Interviewer: The target is an HTH arsR-type domain-containing protein from Halobacteria, a relative of well-known DNA-binding gene regulators, and the sequence here may be just one domain of it. The binder is a minibinder of 69 residues.
Target sequence: MATTQAPDEEAYADGTPIVELLGDSARVKLLSVFAGKRSREFTISELAENAGISRKSVYNHVDELVEFGVAQPIEAGSGTRYRTAETAVAQKLFELDGVTLQRLVE
Starting binder: QRKIDYEKEVRNLKVEGNLVSFIVEGIQYRVLITEAGINVFPAGNPDISIRHKMDLARFALKEYRKAKQ

Modelled complex:
Amino acid sequence: MATTQAPDEEAYADGTPIVELLGDSARVKLLSVFAGKRSREFTISELAENAGISRKSVYNHVDELVEFGVAQPIEAGSGTRYRTAETAVAQKLFELDGVTLQRLVE
Amino acid sequence: QRKIDYEKEVRNLKVEGNLVSFIVEGIQYRVLITEAGINVFPAGNPDISIRHKMDLARFALKEYRKAKQ
């Protein structure tokens, strides 16, 4: 029998407040990473790992999150990285994450 | 991330107003508990699992409530 998942291979996004609130689509999983890890810069591969989605899915969605002001690209010598943007949209997303977290842990 | 026994591993626990702070595994955490929600800091450094983050939040909320009794 082949298993596709080991016990310790859960992605960060699995079970986040944002995913629990809005559903577990690839886009929402990626959104939840930016909501919960504001101080971190990510490569595409790190985003895929944290969101629990394929690199292709990250490519398909990340530009939209940049356009909405959730994420911002950072150019580096080895390629583009991403971090949570410094916008009102990103701030409100962060706050939504916090109030939803409170509801989940109460 | 490994399971943490907070009763044995937490150091320097303080509850100051809406802020619960403590050290575990050498990392200073600050958990802000307000009407605007619960925020765990540092918010993405270190790179912890959501399970661990939620455990930090639960621990902090428990201590916060004890302090407000």
Where on the target does the binder sit?

Designer: On a surface built from three stretches of the target: the loop around Tyr12 and Thr16, the turn holding Lys37 and Arg40, and the late helical region from Phe94 to Val105, ending at Glu106. It mixes greasy side chains with charges of both signs. The structures and the verdicts on binding are all computed; no experiment stands behind them.

Interviewer: The first step puts glycine in place of Ala36, in a binder loop. Is it an upgrade?

Designer: Yes, a predicted upgrade, and it becomes the incumbent. Ala36 only grazes the target's Glu95, Gly98 and Val99, and Gly36 keeps just the touch on Val99. Losing a methyl group probably costs little there. Nearby, the binder's Ala43 gains a backbone hydrogen bond with the target's Ser39, while Lys53 loses one to the backbone of the target's Gly36.

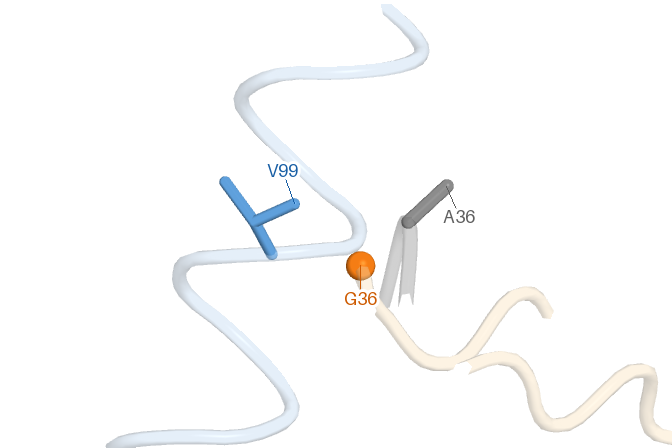
Glycine in place of Ala36, near the target's Val99 (old side chain gray, new one orange, target residues blue). Dashes in these pictures mark polar contacts in a single prediction; the text follows the consensus of the predictions, so the two can differ.

Interviewer: Next, histidine in place of Asn39, on the binder's fourth strand. Does it improve binding to the target?

Designer: Yes, in the prediction, so it joins the incumbent. Asn39 lies against the target's Phe94. His39 does too, but also reaches Gly98, and its side chain hydrogen-bonds to the backbone of Phe94. A ring that is both flat and polar plausibly suits this spot. The gain outweighs some losses: Ala43's backbone bonds with Arg38 and Ser39, and Lys53's salt bridge with Asp97.

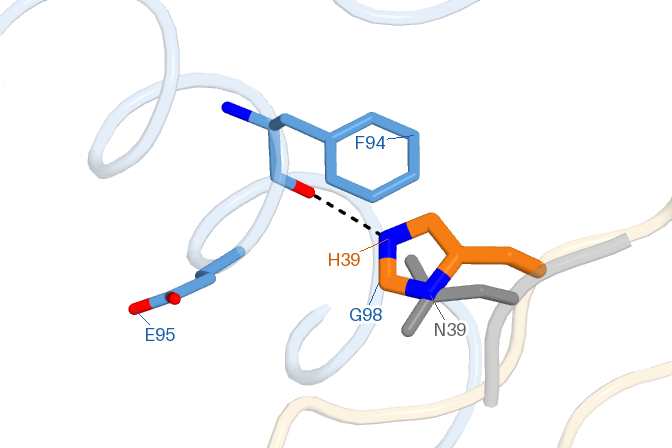
Histidine in place of Asn39, with the target's Phe94, Glu95 and Gly98.

Interviewer: Now aspartate in place of Ile50, on the binder's helix. Does that leave binding unchanged?

Designer: No, predicted binding drops sharply, and the incumbent stays. Ile50 nestles against the target's Tyr12, Gly15 and Thr16; Asp50 keeps only Tyr12, and the whole pose shifts. A charged side chain is likely a poor replacement for a greasy one here. Lys53 picks up a salt bridge with Asp97, but that doesn't rescue the design.

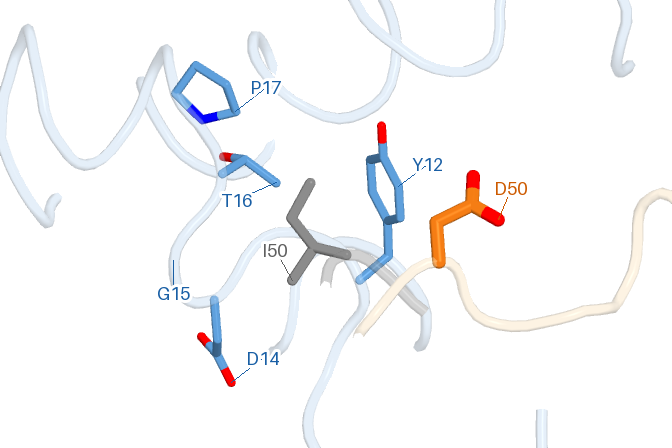
Aspartate in place of Ile50, with the target's Tyr12, Asp14, Gly15, Thr16 and Pro17.

Interviewer: Aspartate again, this time in place of Thr34 in a loop. An upgrade?

Designer: Yes, an upgrade by prediction, and the new incumbent. The direct contacts don't explain it: both side chains merely brush the target's Gln102. Elsewhere, the binder's Gly36 gains a backbone hydrogen bond with Val99 and Gln1 settles against Asp8, while Ile50 loses Gly15. Whether those changes cause the gain is unclear.

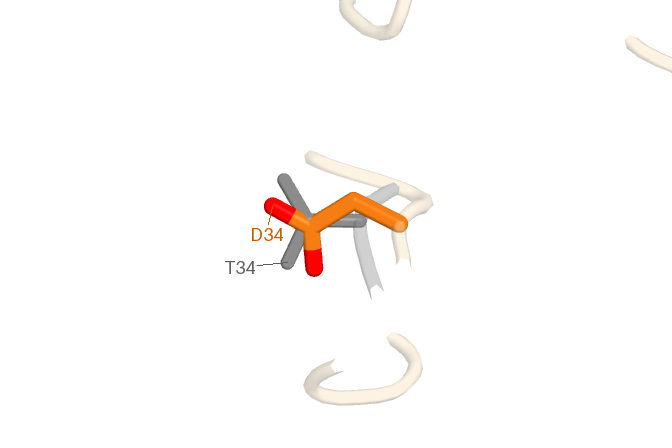
Aspartate in place of Thr34, with no target residue close enough to be drawn.

Interviewer: The next step places methionine in place of Asp47, in the loop before the helix. Does it improve binding?

Designer: No, it makes predicted binding worse. Asp47 forms salt bridges with the target's Lys37 and Arg40, and Met47 finds no lasting partner. The likely reason is charge: methionine has none to offer two basic residues. Ala57 also loses its contact with Leu101. The incumbent keeps Asp47.

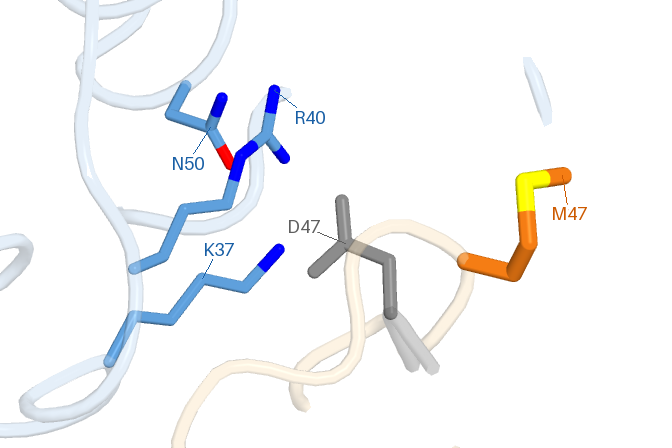
Methionine in place of Asp47, with the target's Lys37, Arg40 and Asn50.

Interviewer: What about valine in place of Ala57, on the helix? Is binding unchanged?

Designer: No, it goes down in the prediction, so the mutation is dropped. Ala57 touches both Leu101 and Val105 of the target; Val57 holds only Val105. The larger side chain may simply fit less well. Ala43 gains backbone bonds with Arg38 and Ser39, yet Leu61 lets go of Glu106 and the binder's Gly36 loses its bond with Val99.

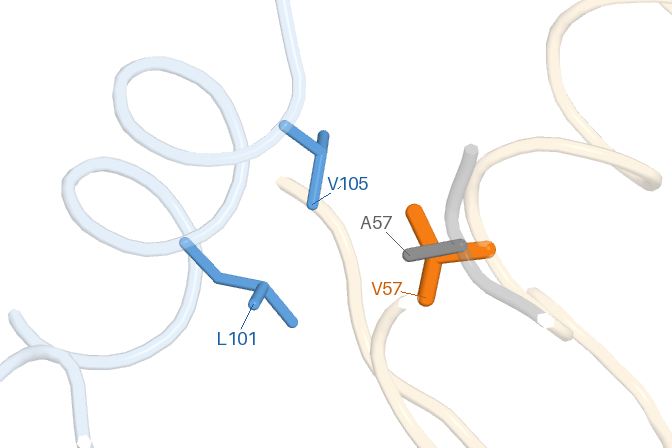
Valine in place of Ala57, with the target's Leu101 and Val105.

Interviewer: Then three mutations together: histidine in place of Asp47, arginine in place of Lys53 and alanine in place of Leu61. Is the set an upgrade?

Designer: No, a steep predicted downgrade. His47 only grazes Glu10, so the bridges to Lys37 and Arg40 are gone. Arg53 bonds to the backbone of Tyr12, where Lys53 bonds to that residue's side chain. Ala61 no longer reaches Glu106, probably being too short. The pose shifts as well, so the blame can't be divided, and the incumbent stands.

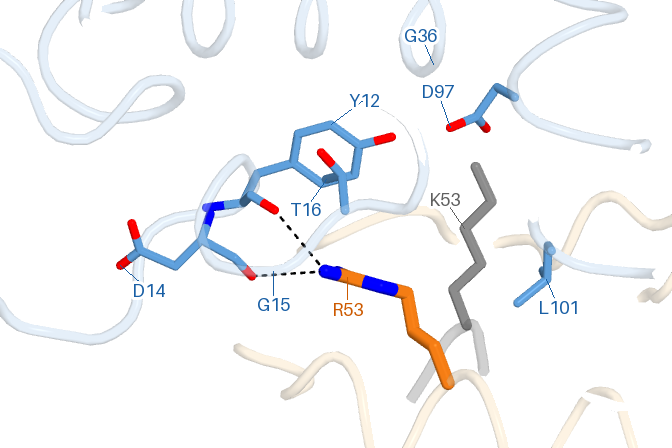
Arginine in place of Lys53, with the target's Tyr12, Asp14, Gly15, Thr16, Gly36, Asp97 and Leu101.

Interviewer: Another trio: threonine in place of Asp47, tyrosine in place of Arg51 and histidine in place of Arg65. Does it improve binding?

Designer: No, predicted binding gets much worse. Tyr51 does gain a hydrogen bond to the target's Glu10. But Thr47 gives up the salt bridges with Lys37 and Arg40, and His65 gives up the one with Glu106. Lost charge pairing is a plausible reason, though the step can't say which mutation matters most. The incumbent is kept.

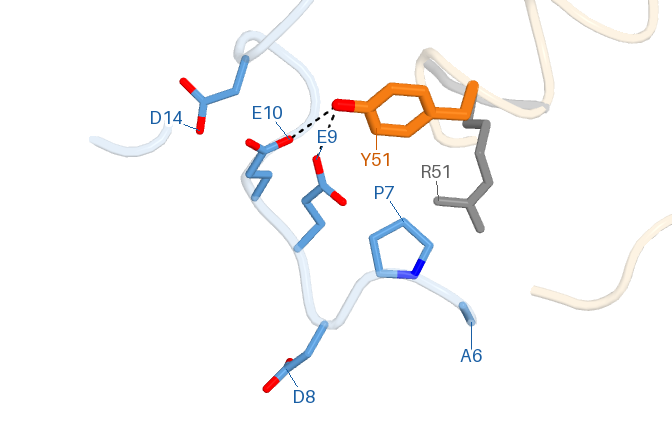
Tyrosine in place of Arg51, with the target's Ala6, Pro7, Asp8, Glu9, Glu10 and Asp14.

Interviewer: Serine in place of Asp47, on its own. Does binding hold steady?

Designer: No, it falls in the prediction, and the incumbent keeps its aspartate. Ser47 is small and polar but uncharged, and it makes no lasting contact with Lys37 or Arg40. Little else changes: Ile50 regains Gly15 and Gln1 leaves Asp8. That suggests polarity alone can't stand in for the negative charge.

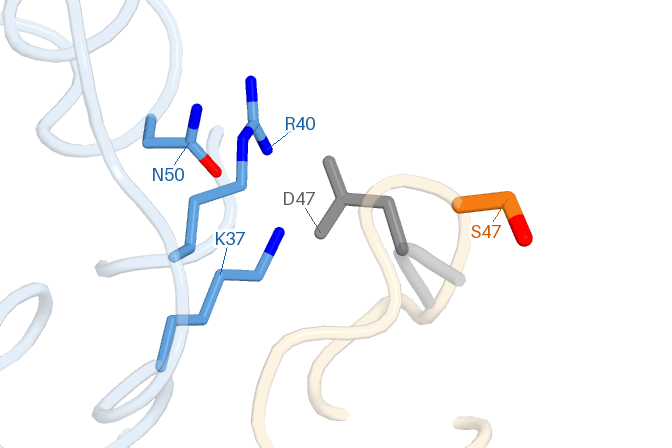
Serine in place of Asp47, with the target's Lys37, Arg40 and Asn50.

Interviewer: Back to the strand, with methionine in place of His39. An upgrade?

Designer: No, a large downgrade by prediction, so His39 stays. Met39 still lies against Phe94 and adds Glu95, but it loses Gly98 and the hydrogen bond to the backbone of Phe94. A greasy side chain can't make that bond, which probably hurts. Even three new backbone bonds from Ala43, to Arg38 and Ser39, don't compensate.

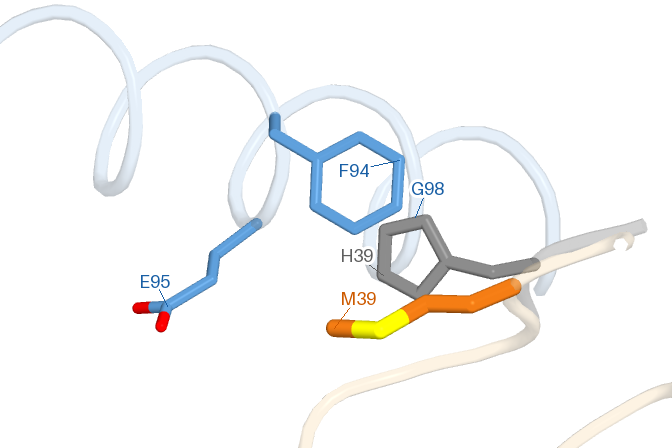
Methionine in place of His39, with the target's Phe94, Glu95 and Gly98.

Interviewer: And asparagine in place of His39, restoring the starting residue?

Designer: That doesn't improve binding; the prediction is worse, and the incumbent holds. Asn39 is polar, yet it only rests against Phe94, without the hydrogen bond or the contact with Gly98. Its smaller size, with no ring, may be why. The binder's Gly36 also loses its bond with Val99, and Ala57 loses Leu101.

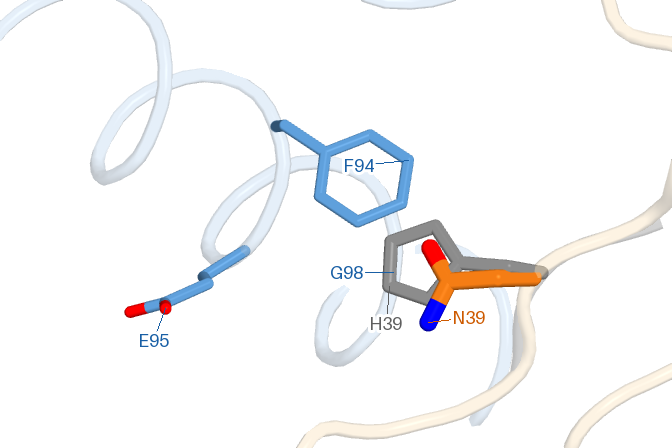
Asparagine in place of His39, with the target's Phe94, Glu95 and Gly98.

Interviewer: Lysine in place of Asp47 reverses the charge. Is binding unchanged?

Designer: No, predicted binding goes down a long way, and the mutation is rejected. The salt bridges with Lys37 and Arg40 vanish, and a positive side chain probably repels those two. Ile50 also loses Tyr12, and Leu61 loses Glu106.

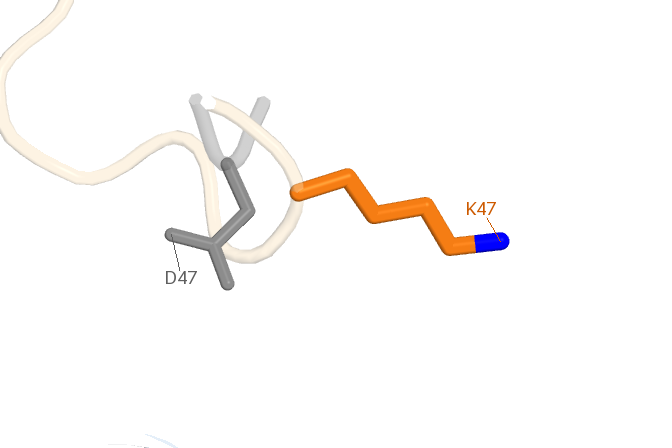
Lysine in place of Asp47, the old binder laid onto the new pose, with no target residue close enough to be drawn.

Interviewer: Tyrosine in place of Lys53, on the helix. Is it an upgrade?

Designer: No, a marked downgrade in the prediction; the incumbent keeps lysine. Lys53 hydrogen-bonds to the target's Tyr12. Tyr53 lies against that same residue but makes no such bond, and its bulk may disturb the neighbors: Asp47 loses its bridge to Arg40, and Ala57 loses Val105.

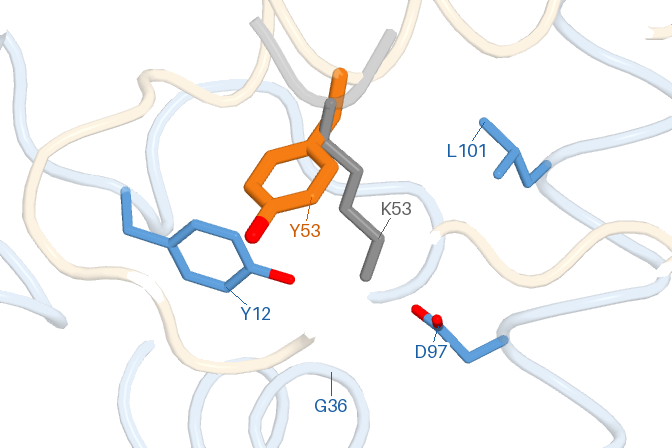
Tyrosine in place of Lys53, with the target's Tyr12, Gly36, Asp97 and Leu101.

Interviewer: Proline in place of Ile38, on the strand. Does it improve binding?

Designer: No, it is predicted to bind worse, so Ile38 remains. Pro38 still covers Leu101 and Gln102, but the backbone hydrogen bond with the target's Gly98 is gone. Proline lacks the backbone N-H that other residues have, a likely handicap in a strand. New bonds from Asn45 to Ser39, and from Arg58 to the backbone of Val105, don't make up for it.

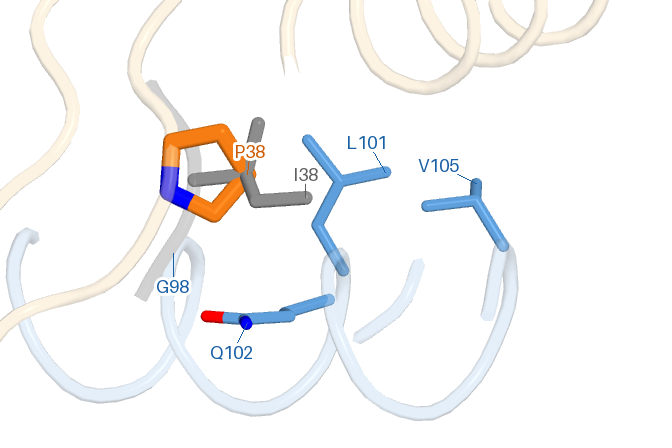
Proline in place of Ile38, with the target's Gly98, Leu101, Gln102 and Val105.

Interviewer: Aspartate in place of Arg65, near the helix's end. Does it leave binding unchanged?

Designer: Yes, about unchanged by prediction, and the incumbent isn't replaced. That is surprising, since Arg65 forms a salt bridge with the target's Glu106 and Asp65 touches nothing lasting. The contacts don't explain why the loss is so cheap; perhaps that bridge contributes little.

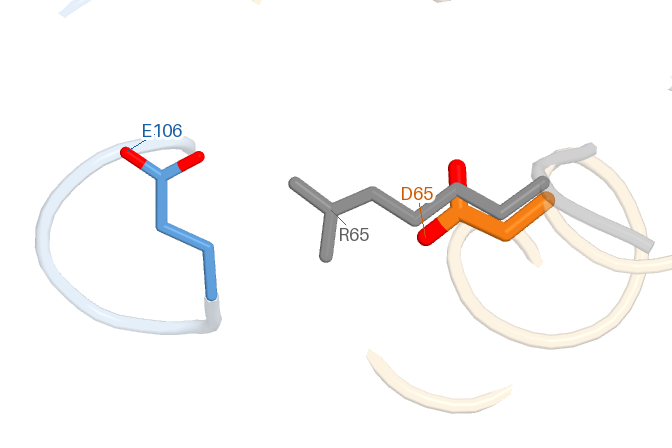
Aspartate in place of Arg65, with the target's Glu106.

Interviewer: Three at once: leucine in place of Gln1, asparagine in place of Glu35 and phenylalanine in place of Leu61. An upgrade?

Designer: No, a predicted downgrade, and the incumbent stands. Phe61 reaches Val105 as well as Glu106, but Leu1 loses Asp8, and Asn35 merely grazes Val99, as Glu35 does. Meanwhile Ala57 loses Val105 and Arg65 loses its bridge. The larger ring may crowd its neighbors, but the three mutations can't be separated.

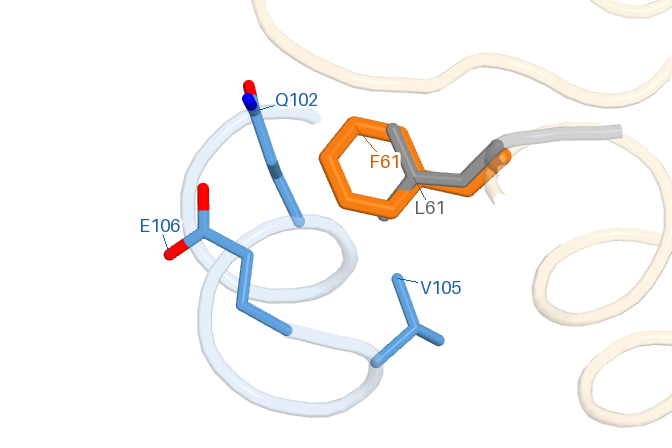
Phenylalanine in place of Leu61, with the target's Gln102, Val105 and Glu106.

Interviewer: Another set: isoleucine in place of His39, phenylalanine in place of Ile50 and histidine in place of Arg51. Does it improve binding?

Designer: No, predicted binding is far worse, so none is carried forward. Phe50 touches more of the target, adding Pro17, Leu101 and Leu104 to Tyr12 and Thr16. Ile39, though, can't make the hydrogen bond to Phe94's backbone, and His51 reaches nothing. The lost bond is a plausible cause, but the step doesn't isolate it.

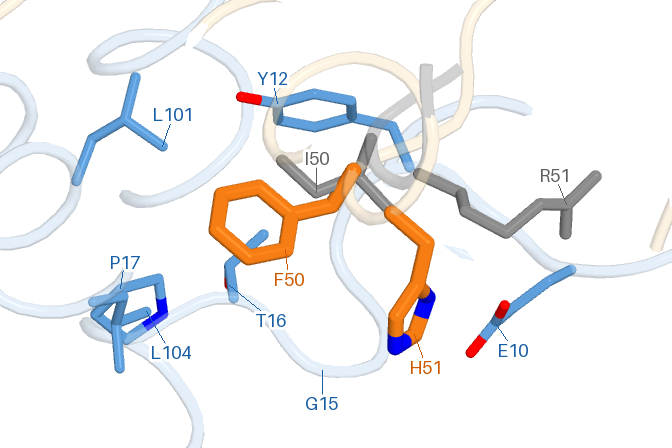
Phenylalanine in place of Ile50 and histidine in place of Arg51, with the target's Glu10, Tyr12, Gly15, Thr16, Pro17, Leu101 and Leu104.

Interviewer: Glutamine in place of Arg51, alone. Is binding unchanged?

Designer: Yes, roughly unchanged in the prediction, and the incumbent stays as it is. Arg51 only skims Pro7 and Asp8, and Gln51 makes no lasting contact. With so little to lose, a neutral result seems reasonable.

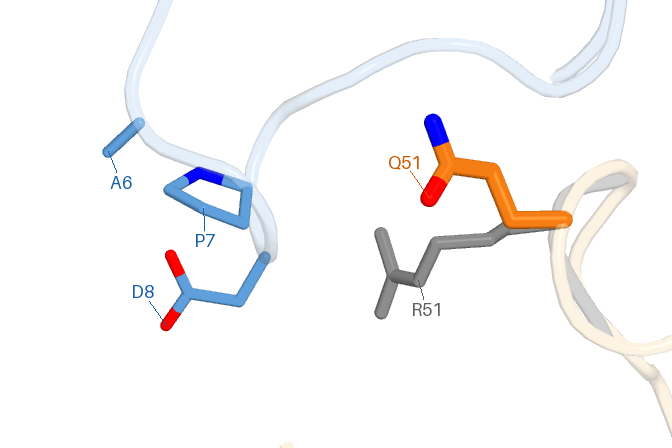
Glutamine in place of Arg51, with the target's Ala6, Pro7 and Asp8.

Interviewer: Now histidine in place of Asn18, leucine in place of Ile38 and alanine in place of Pro42. Is this set an upgrade?

Designer: Yes, a predicted upgrade, and all three enter the incumbent. The contacts don't say why. Leu38 keeps everything Ile38 has: the backbone bond with Gly98 and the cover over Leu101 and Gln102. Positions 18 and 42 don't touch the target before or after. Any benefit may come from within the binder, and no single mutation can claim it.

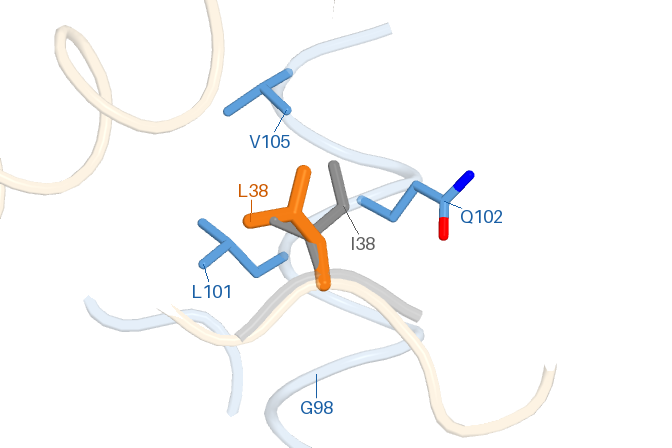
Leucine in place of Ile38, with the target's Gly98, Leu101, Gln102 and Val105.

Interviewer: Which design ends up as the overall best?

Designer: That last one, carrying Gly36, His39, Asp34, His18, Leu38 and Ala42. It is predicted to be far better than the start, with a confident modelled interface.
Final binder: QRKIDYEKEVRNLKVEGHLVSFIVEGIQYRVLIDEGGLHVFAAGNPDISIRHKMDLARFALKEYRKAKQ

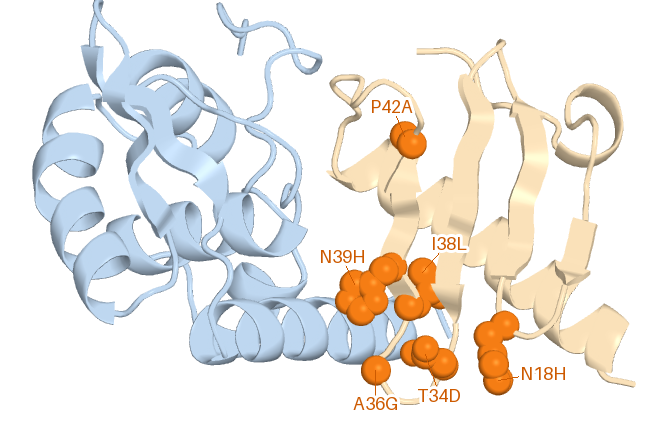
The whole final complex, target pale blue and binder pale orange, with the side chains that differ from the start as orange spheres.

Interviewer: So what does this target want from a binder?

Designer: The predictions favor a negative charge at position 47, facing the target's Lys37 and Arg40. Methionine and serine each weaken the design, lysine does so badly, and the sets with histidine or threonine there also fail. Position 39 favors histidine, which pairs a ring against Phe94 with a hydrogen bond to its backbone; asparagine is worse and methionine much worse.

On the helix, position 50 wants a greasy side chain beside Tyr12 and Thr16, and aspartate should be avoided. Phenylalanine is unsettled, having been tried only in a set. Position 53 favors lysine bonding to Tyr12 over tyrosine, with arginine likewise unsettled. Position 57 favors small alanine over valine.

On the strand, position 38 suits leucine or isoleucine, which cover Leu101 and keep the backbone bond with Gly98; proline gives that bond up.

Interviewer: And where is there freedom?

Designer: Positions 51 and 65 each tolerate the one single mutation tried, glutamine and aspartate. Glycine at 36 and aspartate at 34 are favored too, though their contacts give little reason. The broader lesson is that adding contacts isn't enough: several weaker designs gain some while losing a well-matched charge or hydrogen bond.